Interviewer: The target is the molybdopterin synthase sulfur carrier subunit from Halobacteria. Its sequence is: MHVAFVTYATIRDSIGEKRLEREFESGTTVGAALTALADEYENLGPLLFDSDGDLRPNVNVLVDEENVRNGEGPATVLSDGATVSLAPGVAGGRR

The starting design is a 76-residue minibinder: PPIYIYIDRDGASIAPQEPGIISKRDLRRLRRLIRRAIRRAKTEAELRRAVRNILAQFGLPPDEPDGNAIVVDGFQ

Computed backbone of the complex, before any changes:
């Protein structure tokens, strides 16, 4: 299952790429995919997750242009060819 | 802000914060218009003006004077 990530602002800076693609097993959720991505990029985890390991409420995660907070959140199941857009919180994310 | 708009030179991500703020059809139109504005604008100021005008066409509030609803990065 192929998933594309499109990154903005400080998340783009932390990854160093606007767009990247990864493969995941069928049935992988966006939360699991983001956890795996954070394992690859040292500075990404703190931008996405709080100290309890939960997705930060101010991070905007879109799956196929739909904000996951308006659906199943991190439990949203990804489909083959899905695009995940990642943007940080506005209030405190810029340096 | 009911909608956050993230923009750089390479594109835009439009994040409604609650369901029902904008229809899926209007969201596609809004994104298309913003992408066009990205291609046309020469400065960040021109881009911000264009995006505010686009938001007004959809009856959406403009960003606050401090720019909380429109996030522009790496635009030049």
């Amino acid at each position: 299952m192929h998933v594309a990530f499109v990154t903005y602002a400080t998340i783009r800076d932390s990854i160093g790429e606007k767009r990247l693609e990864r493969e995941f097993e069928s049935g992988t959720t966006v939360g699991a995919a983001l956890t795996a991505l954070a394992d690859e990029y040292e500075n990404l985890g703190p931008l996405l997750f709080d100290s309890d390991g939960d997705l930060r409420p101010n991070v905007n995660v879109l799956v196929d242009e739909e904000n996951v907070r308006n659906g199943e959140g991190p439990a949203t199941v990804l489909s083959d060819g899905a695009t995940v857009s990642l943007a940080p919180g506005v209030a405190g994310g810029r340096r | 802000p009911p909608i956050y708009i993230y923009i750089d030179r390479d594109g835009a991500s439009i994040a409604p914060q609650e369901p029902g703020i904008i229809s899926k059809r209007d969201l596609r139109r809004l994104r298309r218009l913003i992408r066009r504005a990205i291609r046309r604008a020469k400065t960040e100021a021109e881009l911000r003006r264009a995006v505010r005008n686009i938001l007004a066409q959809f009856g959406l509030p403009p960003d606050e004077p401090d720019g909380n609803a429109i996030v522009v990065d790496g635009f030049q």

Where do they meet?

Designer: The site spans the target's strand residues Tyr8, Asn60 and Ala87 and nearby loops carrying Asn67, Asn70, Pro88 and Val90. Its charged residues include Arg12, Asp13, Lys18, Glu65 and Glu66. All structures and effects described here come from a prediction model, with no binding measurements behind them. Each candidate is made from the best design so far, the parent, and compared with it.

Interviewer: What does V72A do?

Designer: It is predicted to be deleterious. Binder Val72, in the third strand, has no steady contact with the target, yet with alanine the model cannot place the binder reliably. The contacts don't explain this; perhaps valine supports the binder's own fold.

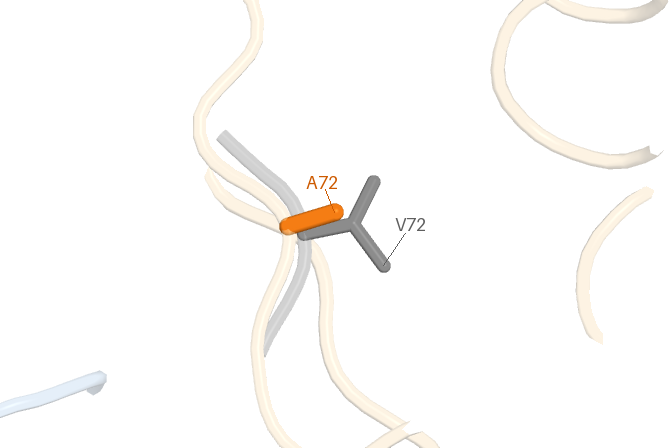
V72A, with no target residue near enough to draw; close-ups show old side chains in gray, new ones in orange and target residues in blue. The close-ups each come from a single predicted structure, whose polar contacts are dashed; the description keeps to bonds found in a majority of the models.

Interviewer: And P19L/L27V?

Designer: That candidate is less likely to bind, by the model. Binder Pro19, in a loop, rests against target Asn70; leucine keeps that contact and adds a backbone hydrogen bond. In the binder's first helix, valine loses Leu27's faint contact with target Glu65. Neither mutation can be singled out.

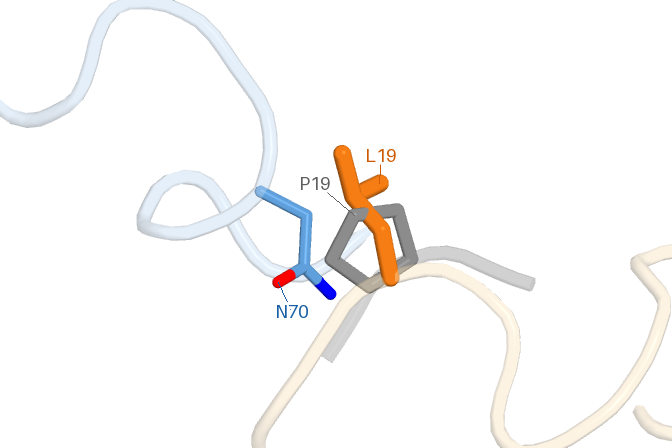
P19L beside target Asn70.

Interviewer: How does A15S/D73I fare?

Designer: It is expected to hurt badly. Binder Ala15, in the second strand, lies against target Asn60. Binder Asp73, in the third, touches target Ala9 and sits near the like-charged Asp13. Isoleucine removes that negative charge while serine adds polarity at a packing position, but the resulting complex is too uncertain to interpret.

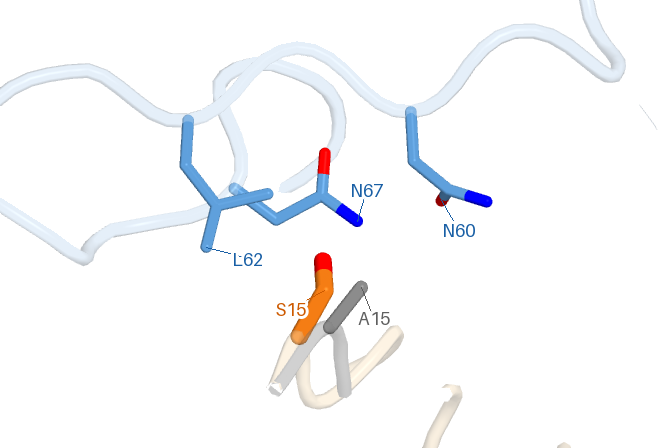
A15S laid onto the parent's pose, with target Asn60, Leu62 and Asn67.

Interviewer: What about Q17Y/P19H?

Designer: The pair is computed to be strongly unfavorable. In the parent's loop, Gln17 hydrogen-bonds to target Asn60 and Pro19 meets target Asn70. With aromatic rings at both positions, no dependable binding arrangement emerges. Losing either glutamine's amide or proline's rigidity could contribute.

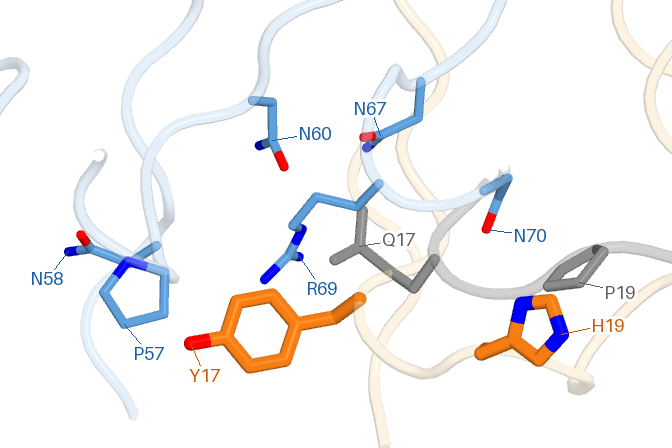
Q17Y/P19H with target residues including Asn60, Asn67, Arg69 and Asn70.

Interviewer: What happens with P16S/D73V?

Designer: Affinity is expected to fall sharply. Binder Pro16, in the second strand, makes backbone hydrogen bonds with target Asn67 and Asn70, and its ring may hold that backbone in position. The candidate's placement is uncertain, and because binder Asp73 also changes beside target Ala9, so is the cause.

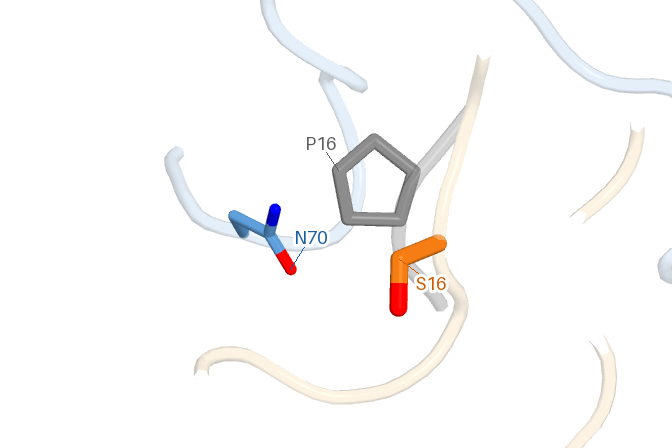
P16S next to target Asn70.

Interviewer: And E18N?

Designer: It is expected to hurt. Glutamate and asparagine at this binder loop position both merely graze target Asn70, but the backbone hydrogen bond between binder Pro16 and that residue disappears. The cost may therefore be indirect.

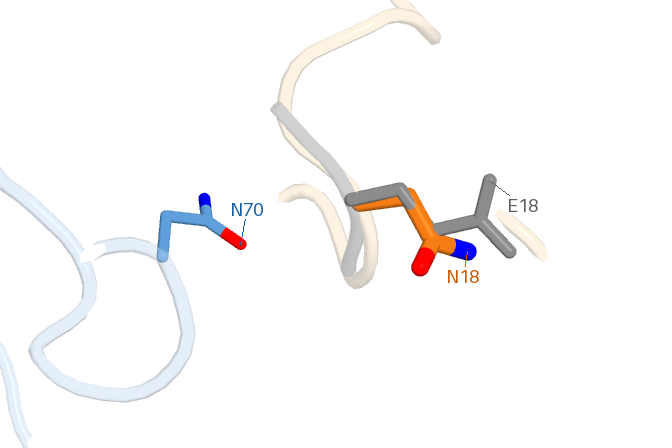
E18N near target Asn70.

Interviewer: What does A12V/D73S give?

Designer: A design far more likely to bind, by the model, and it becomes the parent. In the binder's second strand, Val12 keeps alanine's backbone hydrogen bond to target Tyr8. Binder Ser73 only brushes target Ala9, but no longer puts a negative charge beside target Asp13. Relief of repulsion and valine's preference for strands are both plausible reasons. The earlier pairs that removed Asp73 show that losing the charge guarantees nothing.

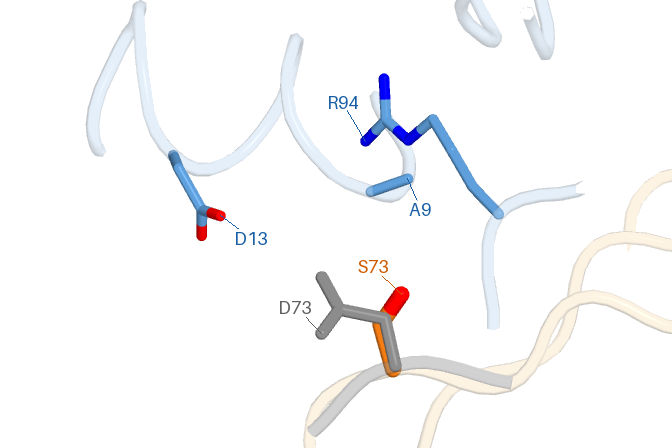
D73S with target Ala9, Asp13 and Arg94.

Interviewer: How about S13A?

Designer: It is predicted to be beneficial and is carried forward. This second-strand binder residue leans on target Tyr8 both before and after, while binder Tyr6 gains contact with target Pro88. A small nonpolar side chain may suit the aromatic neighbor better than a hydroxyl does.

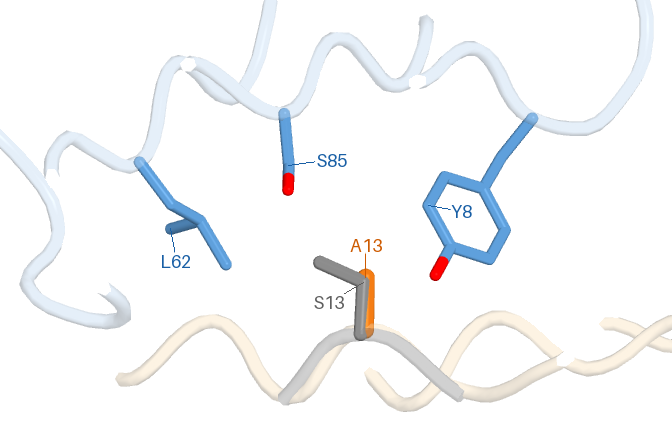
S13A with target Tyr8, Leu62 and Ser85.

Interviewer: And A13I, at the same position?

Designer: That is computed to be highly unfavorable. Isoleucine keeps the contact with target Tyr8 and reaches the target's Leu62 and Ser85 as well. Touching more residues need not mean fitting better: the branched side chain probably crowds a space suited to alanine, which stays.

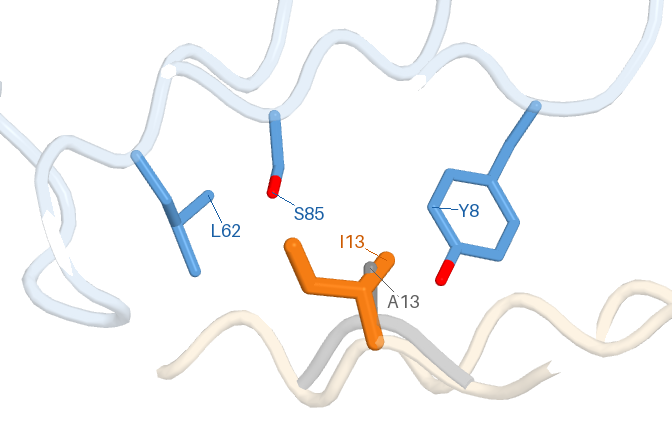
A13I with target Tyr8, Leu62 and Ser85.

Interviewer: What is the effect of Y6E/D10M?

Designer: It is expected to reduce affinity. Binder Tyr6, in the first strand, nestles among target Tyr8, Asn60, Ala87 and Pro88, hydrogen-bonding to Asn60 and the Pro88 backbone. Glutamate retains only the packing against Tyr8 and Ala87. In the binder's loop, Met10 still touches target Lys18 but lacks Asp10's salt bridge to target Arg12. A new contact between binder Tyr4 and target Gly89 apparently cannot compensate.

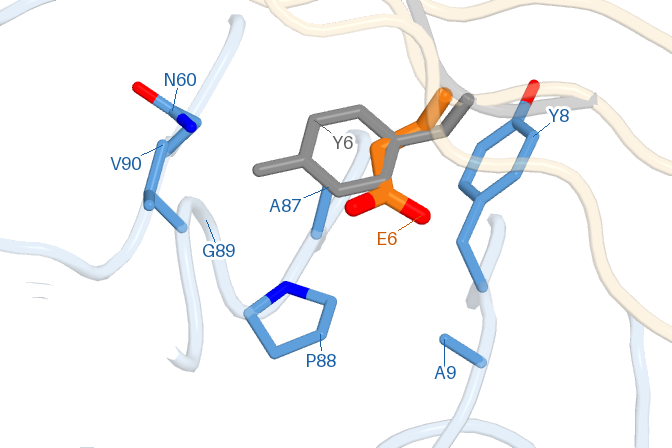
Y6E amid target residues including Tyr8, Asn60, Ala87 and Pro88.

Interviewer: What about V12F?

Designer: By the model, binding is less likely. The binder's backbone hydrogen bond to target Tyr8 survives, so the contacts offer no explanation. Valine may simply fit this strand better than a large ring does.

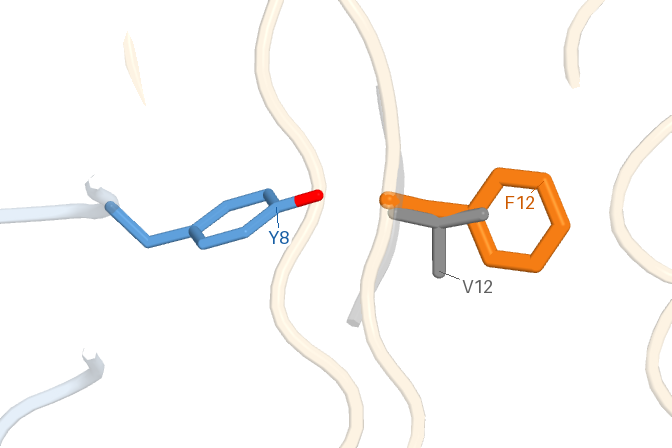
V12F beside target Tyr8.

Interviewer: How does D8Y turn out?

Designer: It is predicted to be severely deleterious. Binder Asp8, in the first strand, forms salt bridges with target Arg12 and Lys18. With bulky, uncharged tyrosine, the model finds no convincing complex, suggesting that this positive patch needs a compact acidic partner.

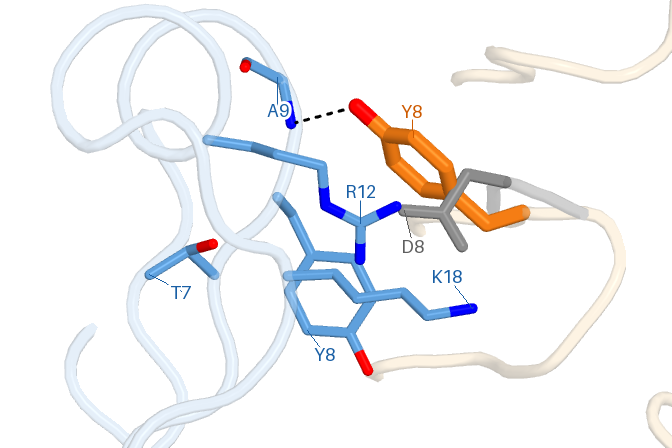
D8Y with target Thr7, Tyr8, Ala9, Arg12 and Lys18.

Interviewer: And E18D/R31V?

Designer: Together they are expected to reduce affinity greatly. Binder position 18 stays in marginal contact with target Asn70. Binder Arg31, in the first helix, lies along target Glu65 and forms a salt bridge with it, whereas valine is uncharged and hardly reaches it. That loss is the likelier cause, though the pair doesn't isolate it.

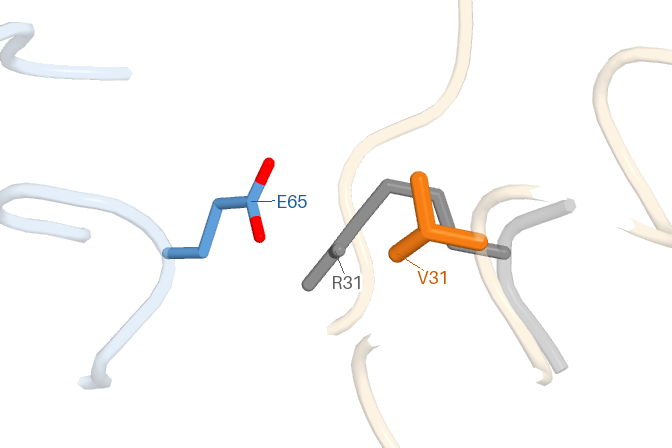
R31V opposite target Glu65.

Interviewer: What does E18S do?

Designer: It is predicted to be neutral, so the parent keeps Glu18. Serine turns a glancing contact with target Asn70 into a backbone hydrogen bond. Such a bond may gain little if it only replaces one with water.

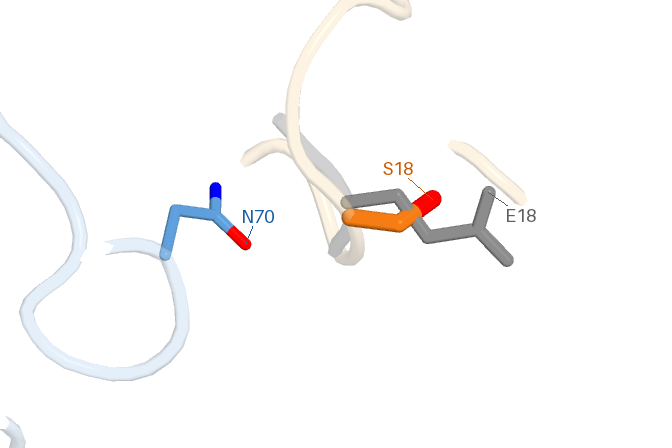
E18S near target Asn70.

Interviewer: And V12I?

Designer: The mutation is computed to be unfavorable. The backbone hydrogen bond to target Tyr8 again persists, leaving no visible cause at the interface. Taken with phenylalanine, it suggests that binder position 12 disfavors side chains larger than valine.

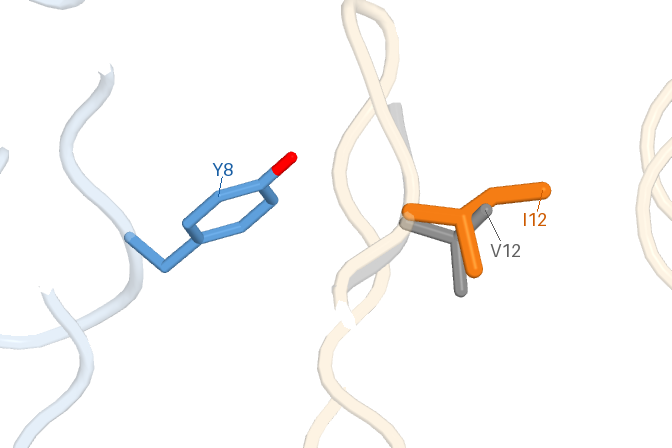
V12I beside target Tyr8.

Interviewer: How does P62A/G74Q fare?

Designer: It is expected to enhance affinity, and both mutations join the parent. Both lie in binder loops. Position 62 has no lasting target contact as proline or alanine. Gly74 has none either, but glutamine there hydrogen-bonds to target Asp13. A neutral amide donating to a carboxylate is a reasonable explanation, although Ala62 might contribute through the fold.

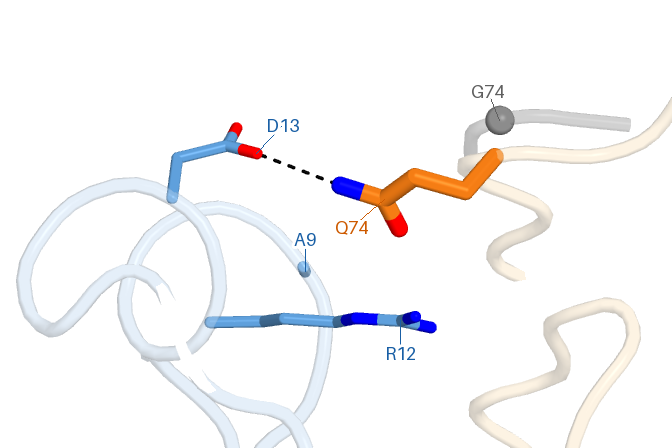
G74Q with target Ala9, Arg12 and Asp13.

Interviewer: What about G11Y?

Designer: That candidate is much less likely to bind, by the model. Binder Gly11, in the second strand, just skims target Tyr8, while tyrosine presses against target Val6, Tyr8 and Lys18. Meanwhile binder Tyr6 loses its packing with target Asn60 and Pro88, and binder Asp10 loses its salt bridge to target Arg12. The ring seems to push established contacts apart.

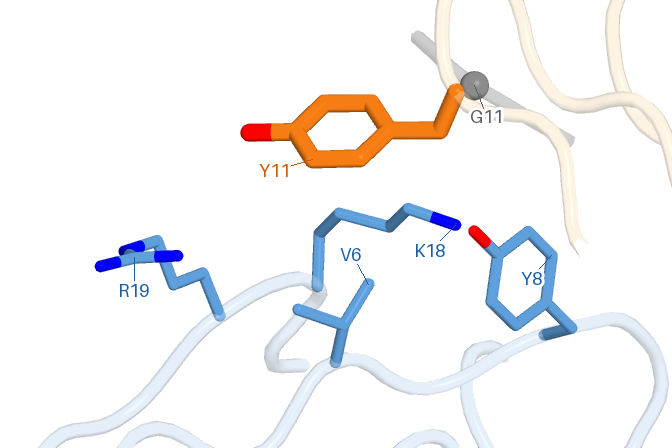
G11Y with target Val6, Tyr8, Lys18 and Arg19.

Interviewer: What happens with Y6H/D10Y?

Designer: The pair is predicted to be strongly deleterious. Histidine offers a smaller ring where binder Tyr6 spans target Tyr8, Asn60, Ala87, Pro88 and Val90, and tyrosine cannot replace binder Asp10's salt bridge to target Arg12. The modelled complex is unreliable, so the new contacts and each mutation's share remain unknown.

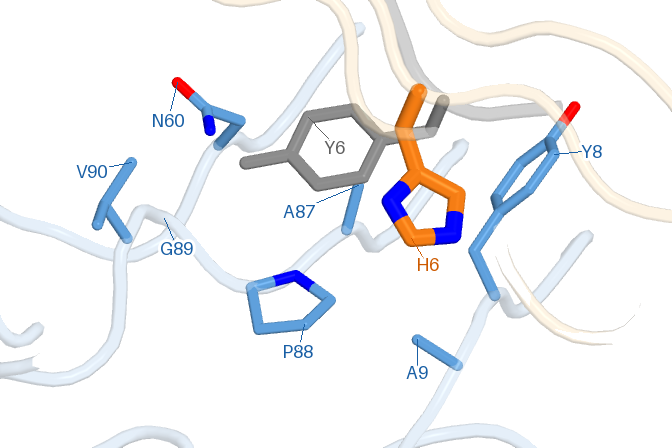
Y6H amid target residues including Tyr8, Asn60, Ala87, Pro88 and Val90.

Interviewer: Which design is best overall?

Designer: The one carrying A12V/S13A/P62A/D73S/G74Q, which by the model is far more likely to bind than the starting design and has a confidently predicted interface. Its sequence is: PPIYIYIDRDGVAIAPQEPGIISKRDLRRLRRLIRRAIRRAKTEAELRRAVRNILAQFGLPADEPDGNAIVVSQFQ

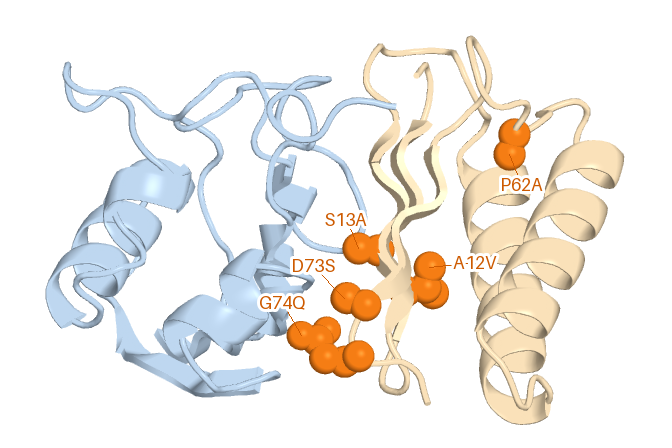
The whole final complex, with the target pale blue, the binder pale orange and side chains that differ from the start as orange spheres.

Interviewer: So what does this target want from a binder?

Designer: The predictions favor a first strand with Tyr6 packing and hydrogen-bonding around target Asn60 and Pro88, followed by acidic Asp8 and Asp10 facing target Arg12 and Lys18. The evidence is most direct for Asp8, since binder positions 6 and 10 only change together. Along target Tyr8, they favor compact binder residues: glycine at 11, valine at 12 and alanine at 13.

The favored design also keeps Ala15, Pro16, Gln17 and Pro19 against the target's asparagines, and Tyr4 and Val71 against target Val90. Its helix offers positive charges, Lys24 to target Glu66 and Arg31 and Arg35 to target Glu65. Near target Asp13 it has neutral polar residues, Ser73 and Gln74.

Interviewer: And what should a binder avoid?

Designer: The predictions argue against extra bulk at binder positions 11 to 13, giving up salt bridges, trimming Val72 to alanine and, more tentatively, placing an acid beside target Asp13. They favor small side chains along target Tyr8 even when larger ones would touch more of the target.